# Fitting a minibinder to the helices of an actinomycete membrane protein

The target, an integral membrane protein from Actinomycetes, posed a problem of mixed chemistry. Its helices presented leucines and alanines, whose side chains cannot form hydrogen bonds, bordered by flexible, positively charged arginines and a lysine. An 83-residue helical minibinder had to accommodate both kinds of surface.

Target sequence: MRGRKVLQPGVGLAFAHGAFNIAGGLWPLVHLRSFEWVFGPKTDEWLQMTTGGLLVSAGVAQLAAAPAPRGPAQARRIGLGTALTLLAVDLVYVPKGRIRPTYLLDAAMQTGWIAAWLRTARPGRPTTA

Starting binder sequence: NKPAKFFKALMTAYDELVEIAEGDEPLSDDEIAKKFAAIIGKAFAAGAKLLGDDKLAKKHTKTAKKLIKKGKSVFEVVYAHMN

In silico complex, binder last:
């Protein structure tokens, strides 16, 4: 009954990344003021709500996929897509001074998720022929 | 047009990252960092071109070439591109 969690390296990552996406997406949905305090004012609040809701939906899909037989692979694809998109926006707009440098924290976190997904085939390697 | 080219570069980067993550090859941390540097250098250069900043695009390309040889870590790759 114990030890099952060590045999599926992608499951834990799918839960962690999914929870991160849910929390990050919920933040501006629940309390836009604090989100703006950290990341700057949002001219188009409607668009911020849309992107937050889409990020929550992606995170929920990652959580739902995590325990399924091929679910960690699906969570990985969602995770790489969302993390790459957010990282690319940070790296395009932060150097131009168009968004606050606090987005460097987001860039670091997204890089961490990408790095983790790129490493899932290393530790706890699946058995091969 | 420039937005279409940037989108293509992002989708190419996504496909390549998925190939690394889903591939059967055992890759060391250094090999992953080198591949990551090559992949995102192209995407970041395309993003800079979208903004009309050829100097920044050249900087991203040069940074990627340097990091492809070094292979330190994915965090160092991103940090180098942010400066």

All structures and outcomes here were predicted computationally, and none was tested experimentally. Each round modified the running best, initially the starting binder, which had no reliably modelled position on the target.

## Round 1: glutamate in place of Asp24

Glutamate in place of Asp24 seemed inconsequential for predicted binding. This binder loop residue grew by one methylene and kept its charge. The binder's placement stayed uncertain, and the starting design remained the running best.

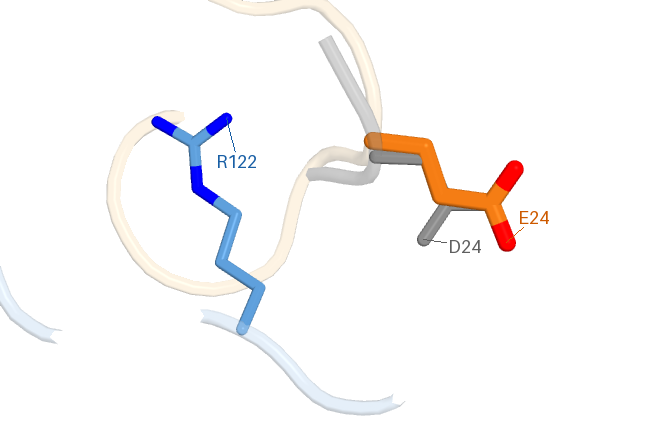
Glutamate (orange) in place of Asp24 (gray), with target Arg122 (blue). Dashes in these pictures mark polar contacts in a single prediction; a bond that most other predictions lack is treated as absent in the text.

## Round 2: tryptophan in place of Ser28

For this binder, tryptophan in place of Ser28 was predicted to hinder binding. A small polar loop residue became a bulky aromatic one, but with neither version placed reliably, no contact could explain the decline. Serine stayed.

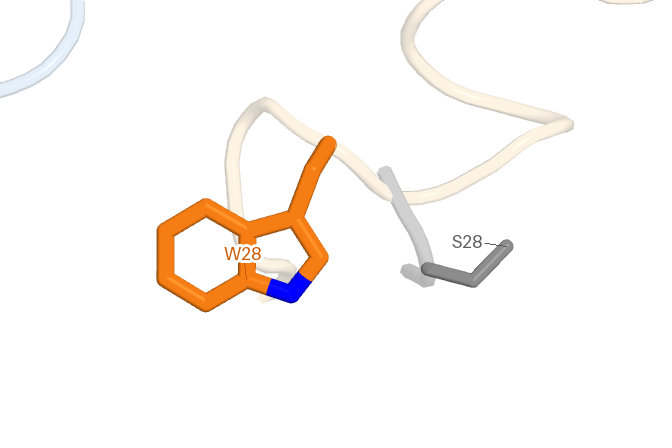
Tryptophan in place of Ser28, with the old binder overlaid on the new pose and no target residue near enough to draw.

## Round 3: threonine in place of Leu51

Our model estimated that threonine in place of Leu51 boosted binding. The binder now took a defined position, with Thr51, in its second helix, resting against target Tyr93 and Lys96 and hydrogen bonding to the lysine. That bond may have helped in this background, although leucine's earlier contacts were too uncertain for comparison. Threonine was carried forward.

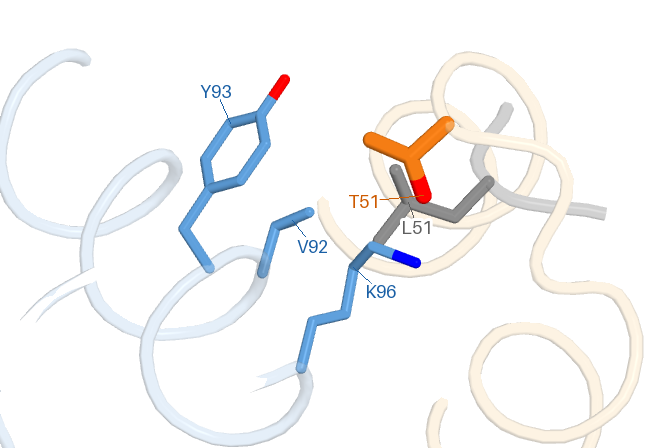
Threonine in place of Leu51, with target Val92, Tyr93 and Lys96.

## Round 4: alanine in place of Phe44

From what the model said, alanine in place of Phe44 likely enhanced binding greatly. The ring, on the second helix, had touched target Leu87, Ala88 and Leu91, whereas alanine reached only Leu91. Binder Val74 also left target Ala115, but binder Ala13 gained target Leu84, and binder Leu17 gained target Leu80 and Ile114. The ring had plausibly propped the first helix away from the target. Alanine joined the running best.

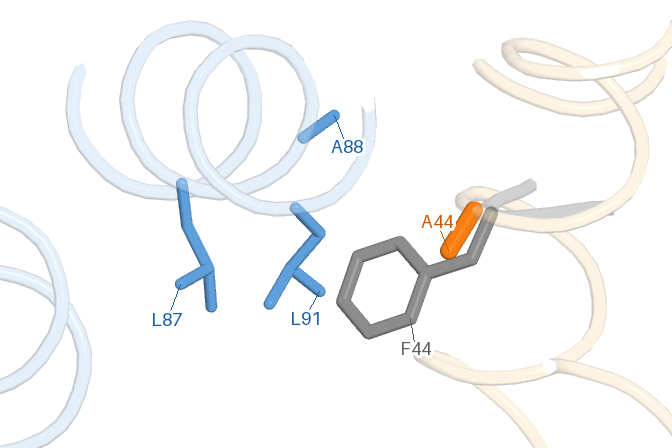
Alanine in place of Phe44, with target Leu87, Ala88 and Leu91.

## Round 5: leucine in place of Phe36

Leucine in place of Phe36 appeared unfavorable to predicted binding in the running best. This second-helix side chain traded target Leu87, Thr111 and Ile114 for Ala115 and Leu118. Binder Phe75 and Val78 lost target Thr111 and Leu87, respectively, and new contacts from binder Val74 and His81 apparently did not compensate. Phenylalanine stayed.

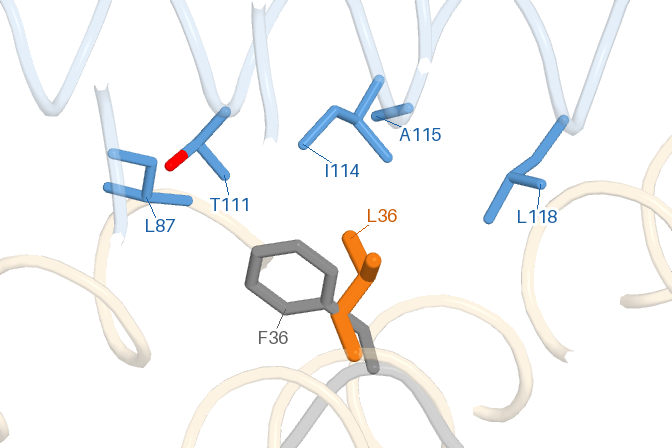
Leucine in place of Phe36, with target Leu87, Thr111, Ile114, Ala115 and Leu118.

## Round 6: aspartate in place of Pro26, phenylalanine in place of Tyr79

For this binder, aspartate in place of Pro26 with phenylalanine in place of Tyr79 was modelled as binding-neutral. The loop aspartate grazed target Arg122, where proline had lacked a lasting partner. Either ring at binder position 79, on the fourth helix, lay against target Leu104, suggesting that this contact did not need the hydroxyl. Neither substitution was kept.

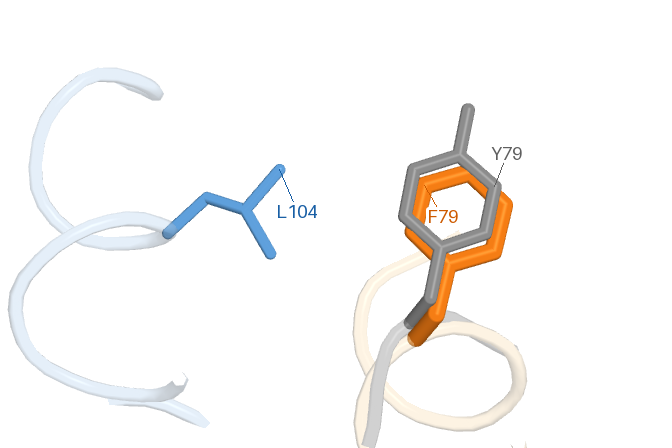
Phenylalanine in place of Tyr79, with target Leu104.

## Round 7: leucine in place of Ala43

Our model estimated that leucine in place of Ala43 improved binding. Alanine had made no consistent contact from the second helix, while leucine reached target Ala88, probably filling space above that small residue. Along the binder's first helix, Phe6 gained target Val92, although contacts with target Arg76, Leu80 and Leu84 loosened. Leucine was carried forward.

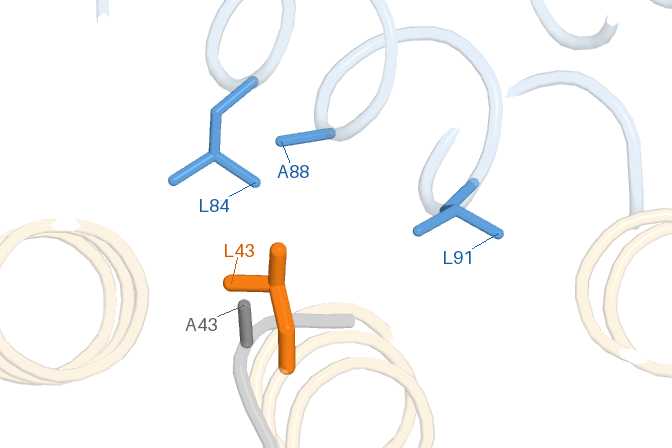
Leucine in place of Ala43, with target Leu84, Ala88 and Leu91.

## Round 8: valine in place of Leu17

According to the model, valine in place of Leu17 likely diminished binding. From the first helix, leucine had spanned two target helices, touching Leu84 on one and Ile114 and Leu118 on the other. Valine met only target Leu80 and Leu84, and was presumably too short to bridge the gap. Leucine stayed.

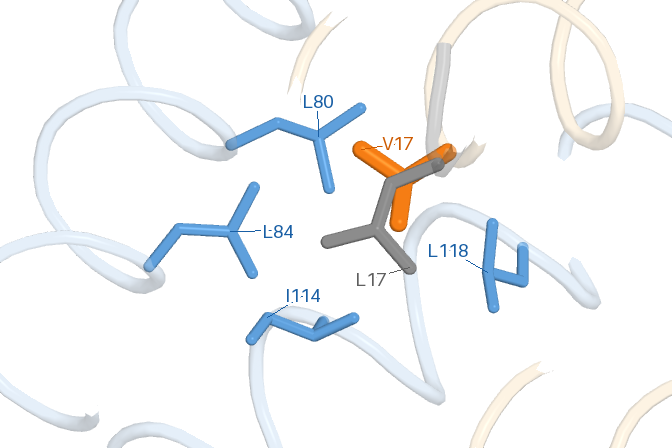
Valine in place of Leu17, with target Leu80, Leu84, Ile114 and Leu118.

## Round 9: phenylalanine in place of both Ala13 and Glu22

Phenylalanine in place of both Ala13 and Glu22 seemed strongly unfavorable to predicted binding. In the first helix, Ala13 had brushed target Leu84, and Glu22 had formed salt bridges with target Arg76 and Arg77. Afterward, the binder could no longer be placed reliably. Crowding, lost charge pairing or both could have been responsible, and the pair was discarded.

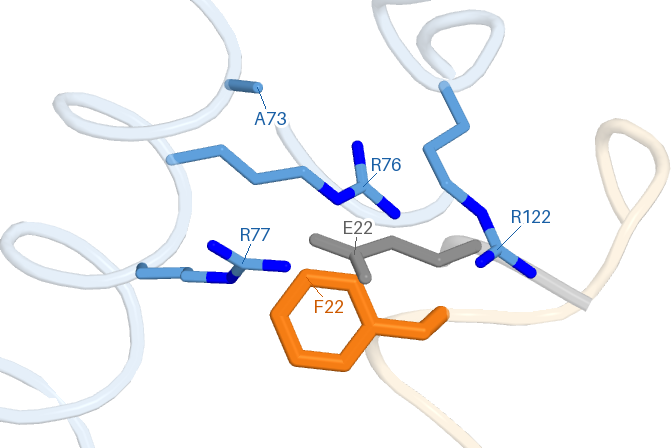
Phenylalanine in place of Glu22, with target Ala73, Arg76, Arg77 and Arg122.

## Round 10: valine in place of Leu56

For this binder, valine in place of Leu56 was computed to be binding-neutral. Leucine, in the third helix, had only skimmed target Pro95 and Lys96, so valine's failure to reach them consistently probably cost little. The running best was unchanged.

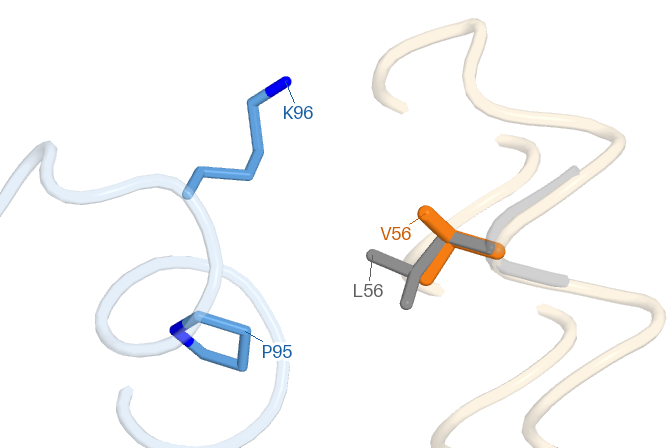
Valine in place of Leu56, with target Pro95 and Lys96.

## Round 11: glutamate in place of Asp24

Our model estimated that glutamate in place of Asp24, now in a well-placed binder, did not change binding. Aspartate had lightly touched target Arg122 and Arg125, and glutamate grazed only Arg122. Either acid apparently suited a loop beside this positive edge. Aspartate stayed.

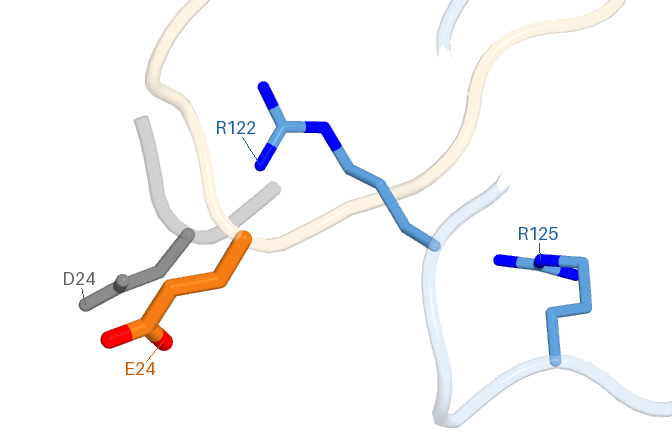
Glutamate in place of Asp24, with target Arg122 and Arg125.

## Round 12: alanine in place of Met82

From what the model said, alanine in place of Met82 likely weakened binding. Methionine had extended from the fourth helix to target Asp90, Val94, Leu104 and Ala107. Alanine retained only Leu104, probably leaving a hollow unfilled, and binder Phe6 and Ile40 lost target Val92 and Leu91, respectively. Methionine was retained.

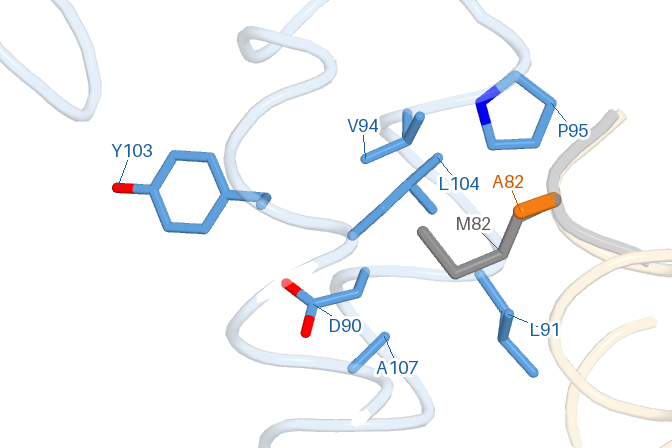
Alanine in place of Met82, with target residues including Asp90, Val94, Leu104 and Ala107.

## Round 13: valine in place of Thr51, arginine in place of Val78

Valine in place of Thr51 with arginine in place of Val78 appeared highly unfavorable to modelled binding. Val51 added target Val92 and Tyr93 to threonine's Lys96 contact. On the fourth helix, Arg78 kept target Thr111 but exchanged Leu87 for Ala108. Pushing a charge onto this largely nonpolar surface was a plausible cause, though neither substitution was tested alone. Both were dropped.

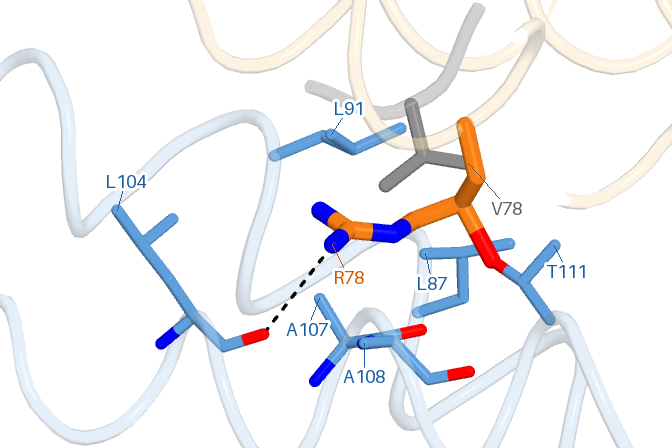
Arginine in place of Val78, with target residues including Leu87, Ala108 and Thr111.

## Round 14: serine in place of Met82

For this binder, serine in place of Met82 was predicted to hinder binding. Like alanine, serine held target Leu104 and lost Asp90, Val94 and Ala107. Its hydroxyl apparently could not make up for the missing bulk, and methionine stayed.

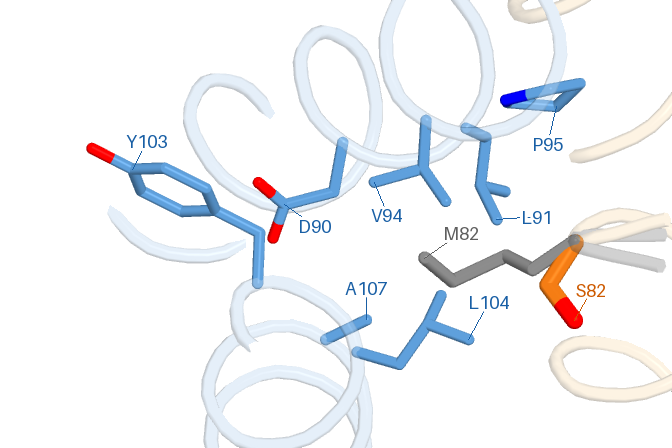
Serine in place of Met82, with target residues including Asp90, Val94, Leu104 and Ala107.

## Round 15: tyrosine in place of Val78, isoleucine in place of Met82

Our model estimated that tyrosine in place of Val78 with isoleucine in place of Met82 left binding about the same. Tyrosine lost target Leu87, kept Thr111, added Ala107 and Ala108, and hydrogen bonded to the backbone of target Leu104. Isoleucine preserved methionine's partners except Ala107. Gains and losses may have balanced, and neither substitution was adopted.

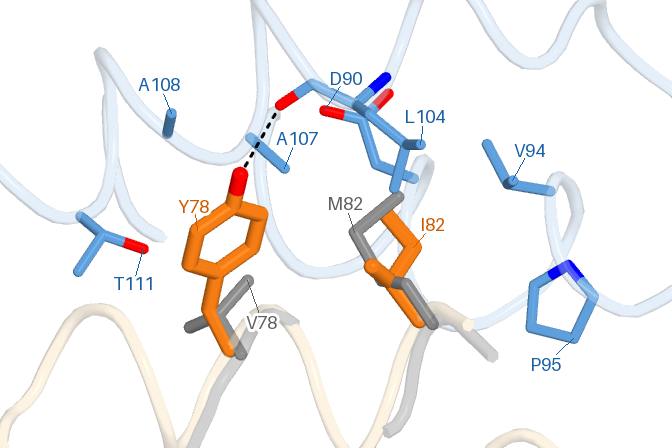
Tyrosine in place of Val78 and isoleucine in place of Met82, with target residues including Val94, Leu104, Ala107 and Thr111.

## Round 16: leucine in place of both Phe36 and Thr51

According to the model, leucine in place of both Phe36 and Thr51 likely enhanced binding. Leu36 gave up target Thr111, kept Ile114 and added Ala115 and Leu118. Leu51 covered target Val92, Tyr93 and Lys96, where threonine had by then touched only Lys96. Binder Tyr14, Leu17 and Ile40 also gained contacts with target leucines. Both substitutions were carried forward.

Each leucine had fared worse than its alternative in an earlier background. Their pairing, or the intervening substitutions in the second helix, may have changed the fit, so neither could be credited alone.

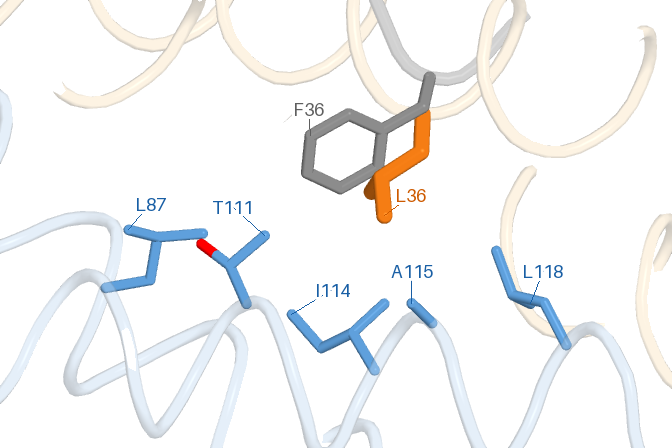
Leucine in place of Phe36, with target Leu87, Thr111, Ile114, Ala115 and Leu118.

## Round 17: valine in place of Ile20

Valine in place of Ile20 seemed inconsequential for predicted binding. The shorter first-helix residue still met target Leu118. A backbone hydrogen bond to target Arg122 disappeared at no evident cost, and isoleucine stayed.

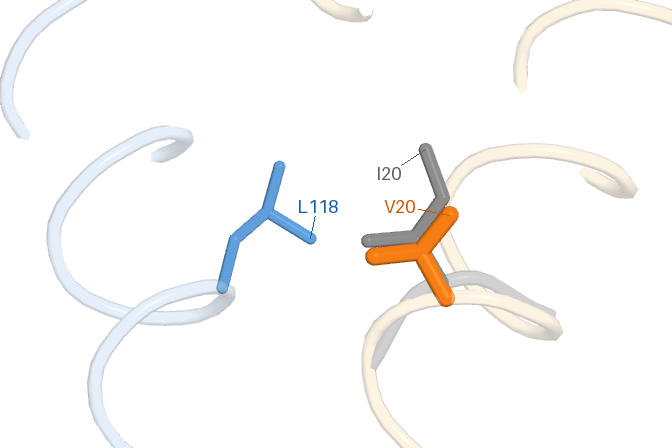
Valine in place of Ile20, with target Leu118.

## Round 18: proline in place of Gly47

For this binder, proline in place of Gly47 was predicted to hinder binding severely. Proline pressed against target Val92, which glycine had only grazed, while binder Asp29, Ile40 and Leu51 lost target Arg119, Leu87 and Val92, respectively. Lacking a backbone amide hydrogen, proline probably distorted the second helix, which carried all these binder residues. Glycine stayed.

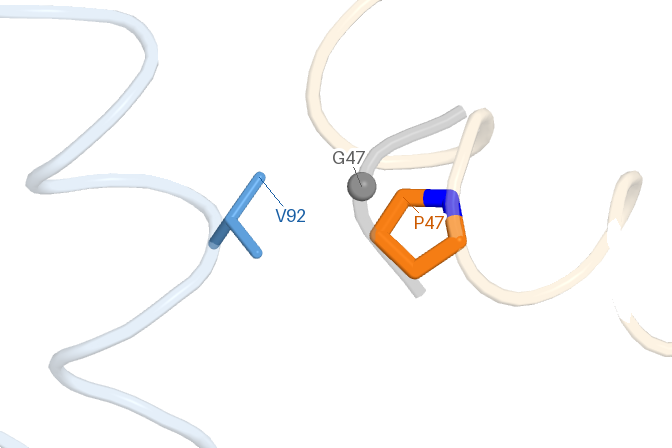
Proline in place of Gly47, with target Val92.

## Round 19: leucine in place of Met82

Our model estimated that leucine in place of Met82 did not change binding. Leucine kept target Val94 and Leu104 and exchanged Asp90 and Ala107 for Leu91 and Pro95, suggesting that similar nonpolar bulk sufficed. The running best kept methionine.

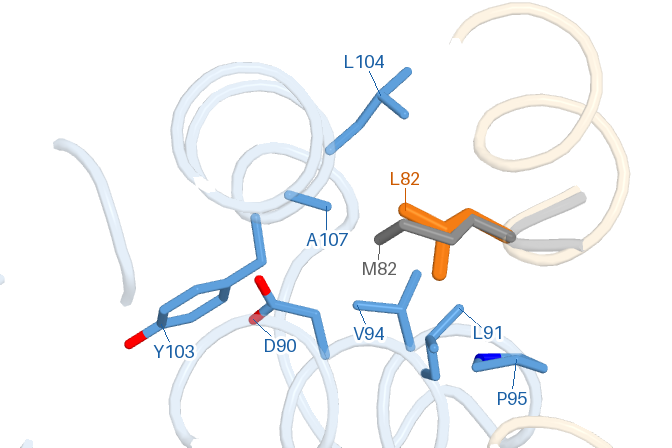
Leucine in place of Met82, with target residues including Leu91, Val94, Pro95 and Leu104.

## The resulting design and the target's preferences

The round 16 design ranked best overall, far above the start in predicted binding, and its interface was confidently modelled. It carried leucine in place of Phe36, leucine in place of Ala43 and alanine in place of Phe44, while position 51 had returned to leucine.

Final binder sequence: NKPAKFFKALMTAYDELVEIAEGDEPLSDDEIAKKLAAIIGKLAAAGAKLLGDDKLAKKHTKTAKKLIKKGKSVFEVVYAHMN

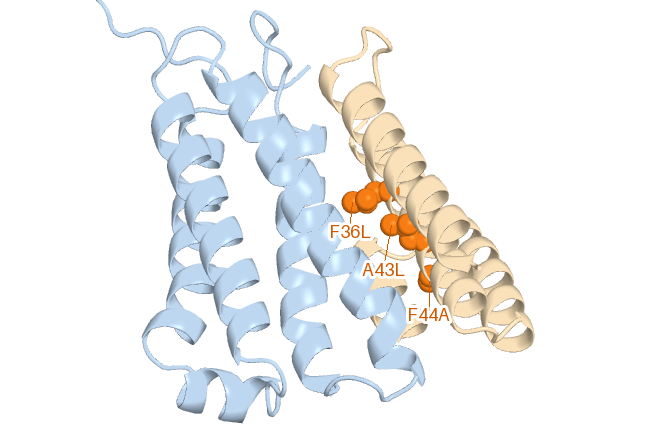
The final complex, with the target pale blue, the binder pale orange and side chains that differ from the start as orange spheres.

The predictions favored a broad nonpolar face with carefully matched side-chain sizes. They preferred leucine at binder position 17 to bridge two target helices, leucine at 43 near target Leu84, and a small alanine at 44 against target Leu91. Position 82 called for nonpolar bulk, such as methionine or leucine, beside target Val94 and Leu104. Leucines at 36 and 51 were favored together, in the later background.

Binder Tyr14, Ile40, Phe75, Val78 and Tyr79 extended this face. Around it, binder Glu22 paired with target Arg76 and Arg77, Asp24 with target Arg125, and Asp53 with target Lys96, although no round isolated the value of these charges.

The predictions disfavored shortening binder residues 17 or 82, phenylalanine at 44 and proline at 47. Less certainly, they argued against tryptophan at 28 and, from paired substitutions only, arginine at 78 and phenylalanines at 13 and 22. Overall, they favored side chains that let the binder's helices settle onto the target together, even when the substituted residue itself touched less.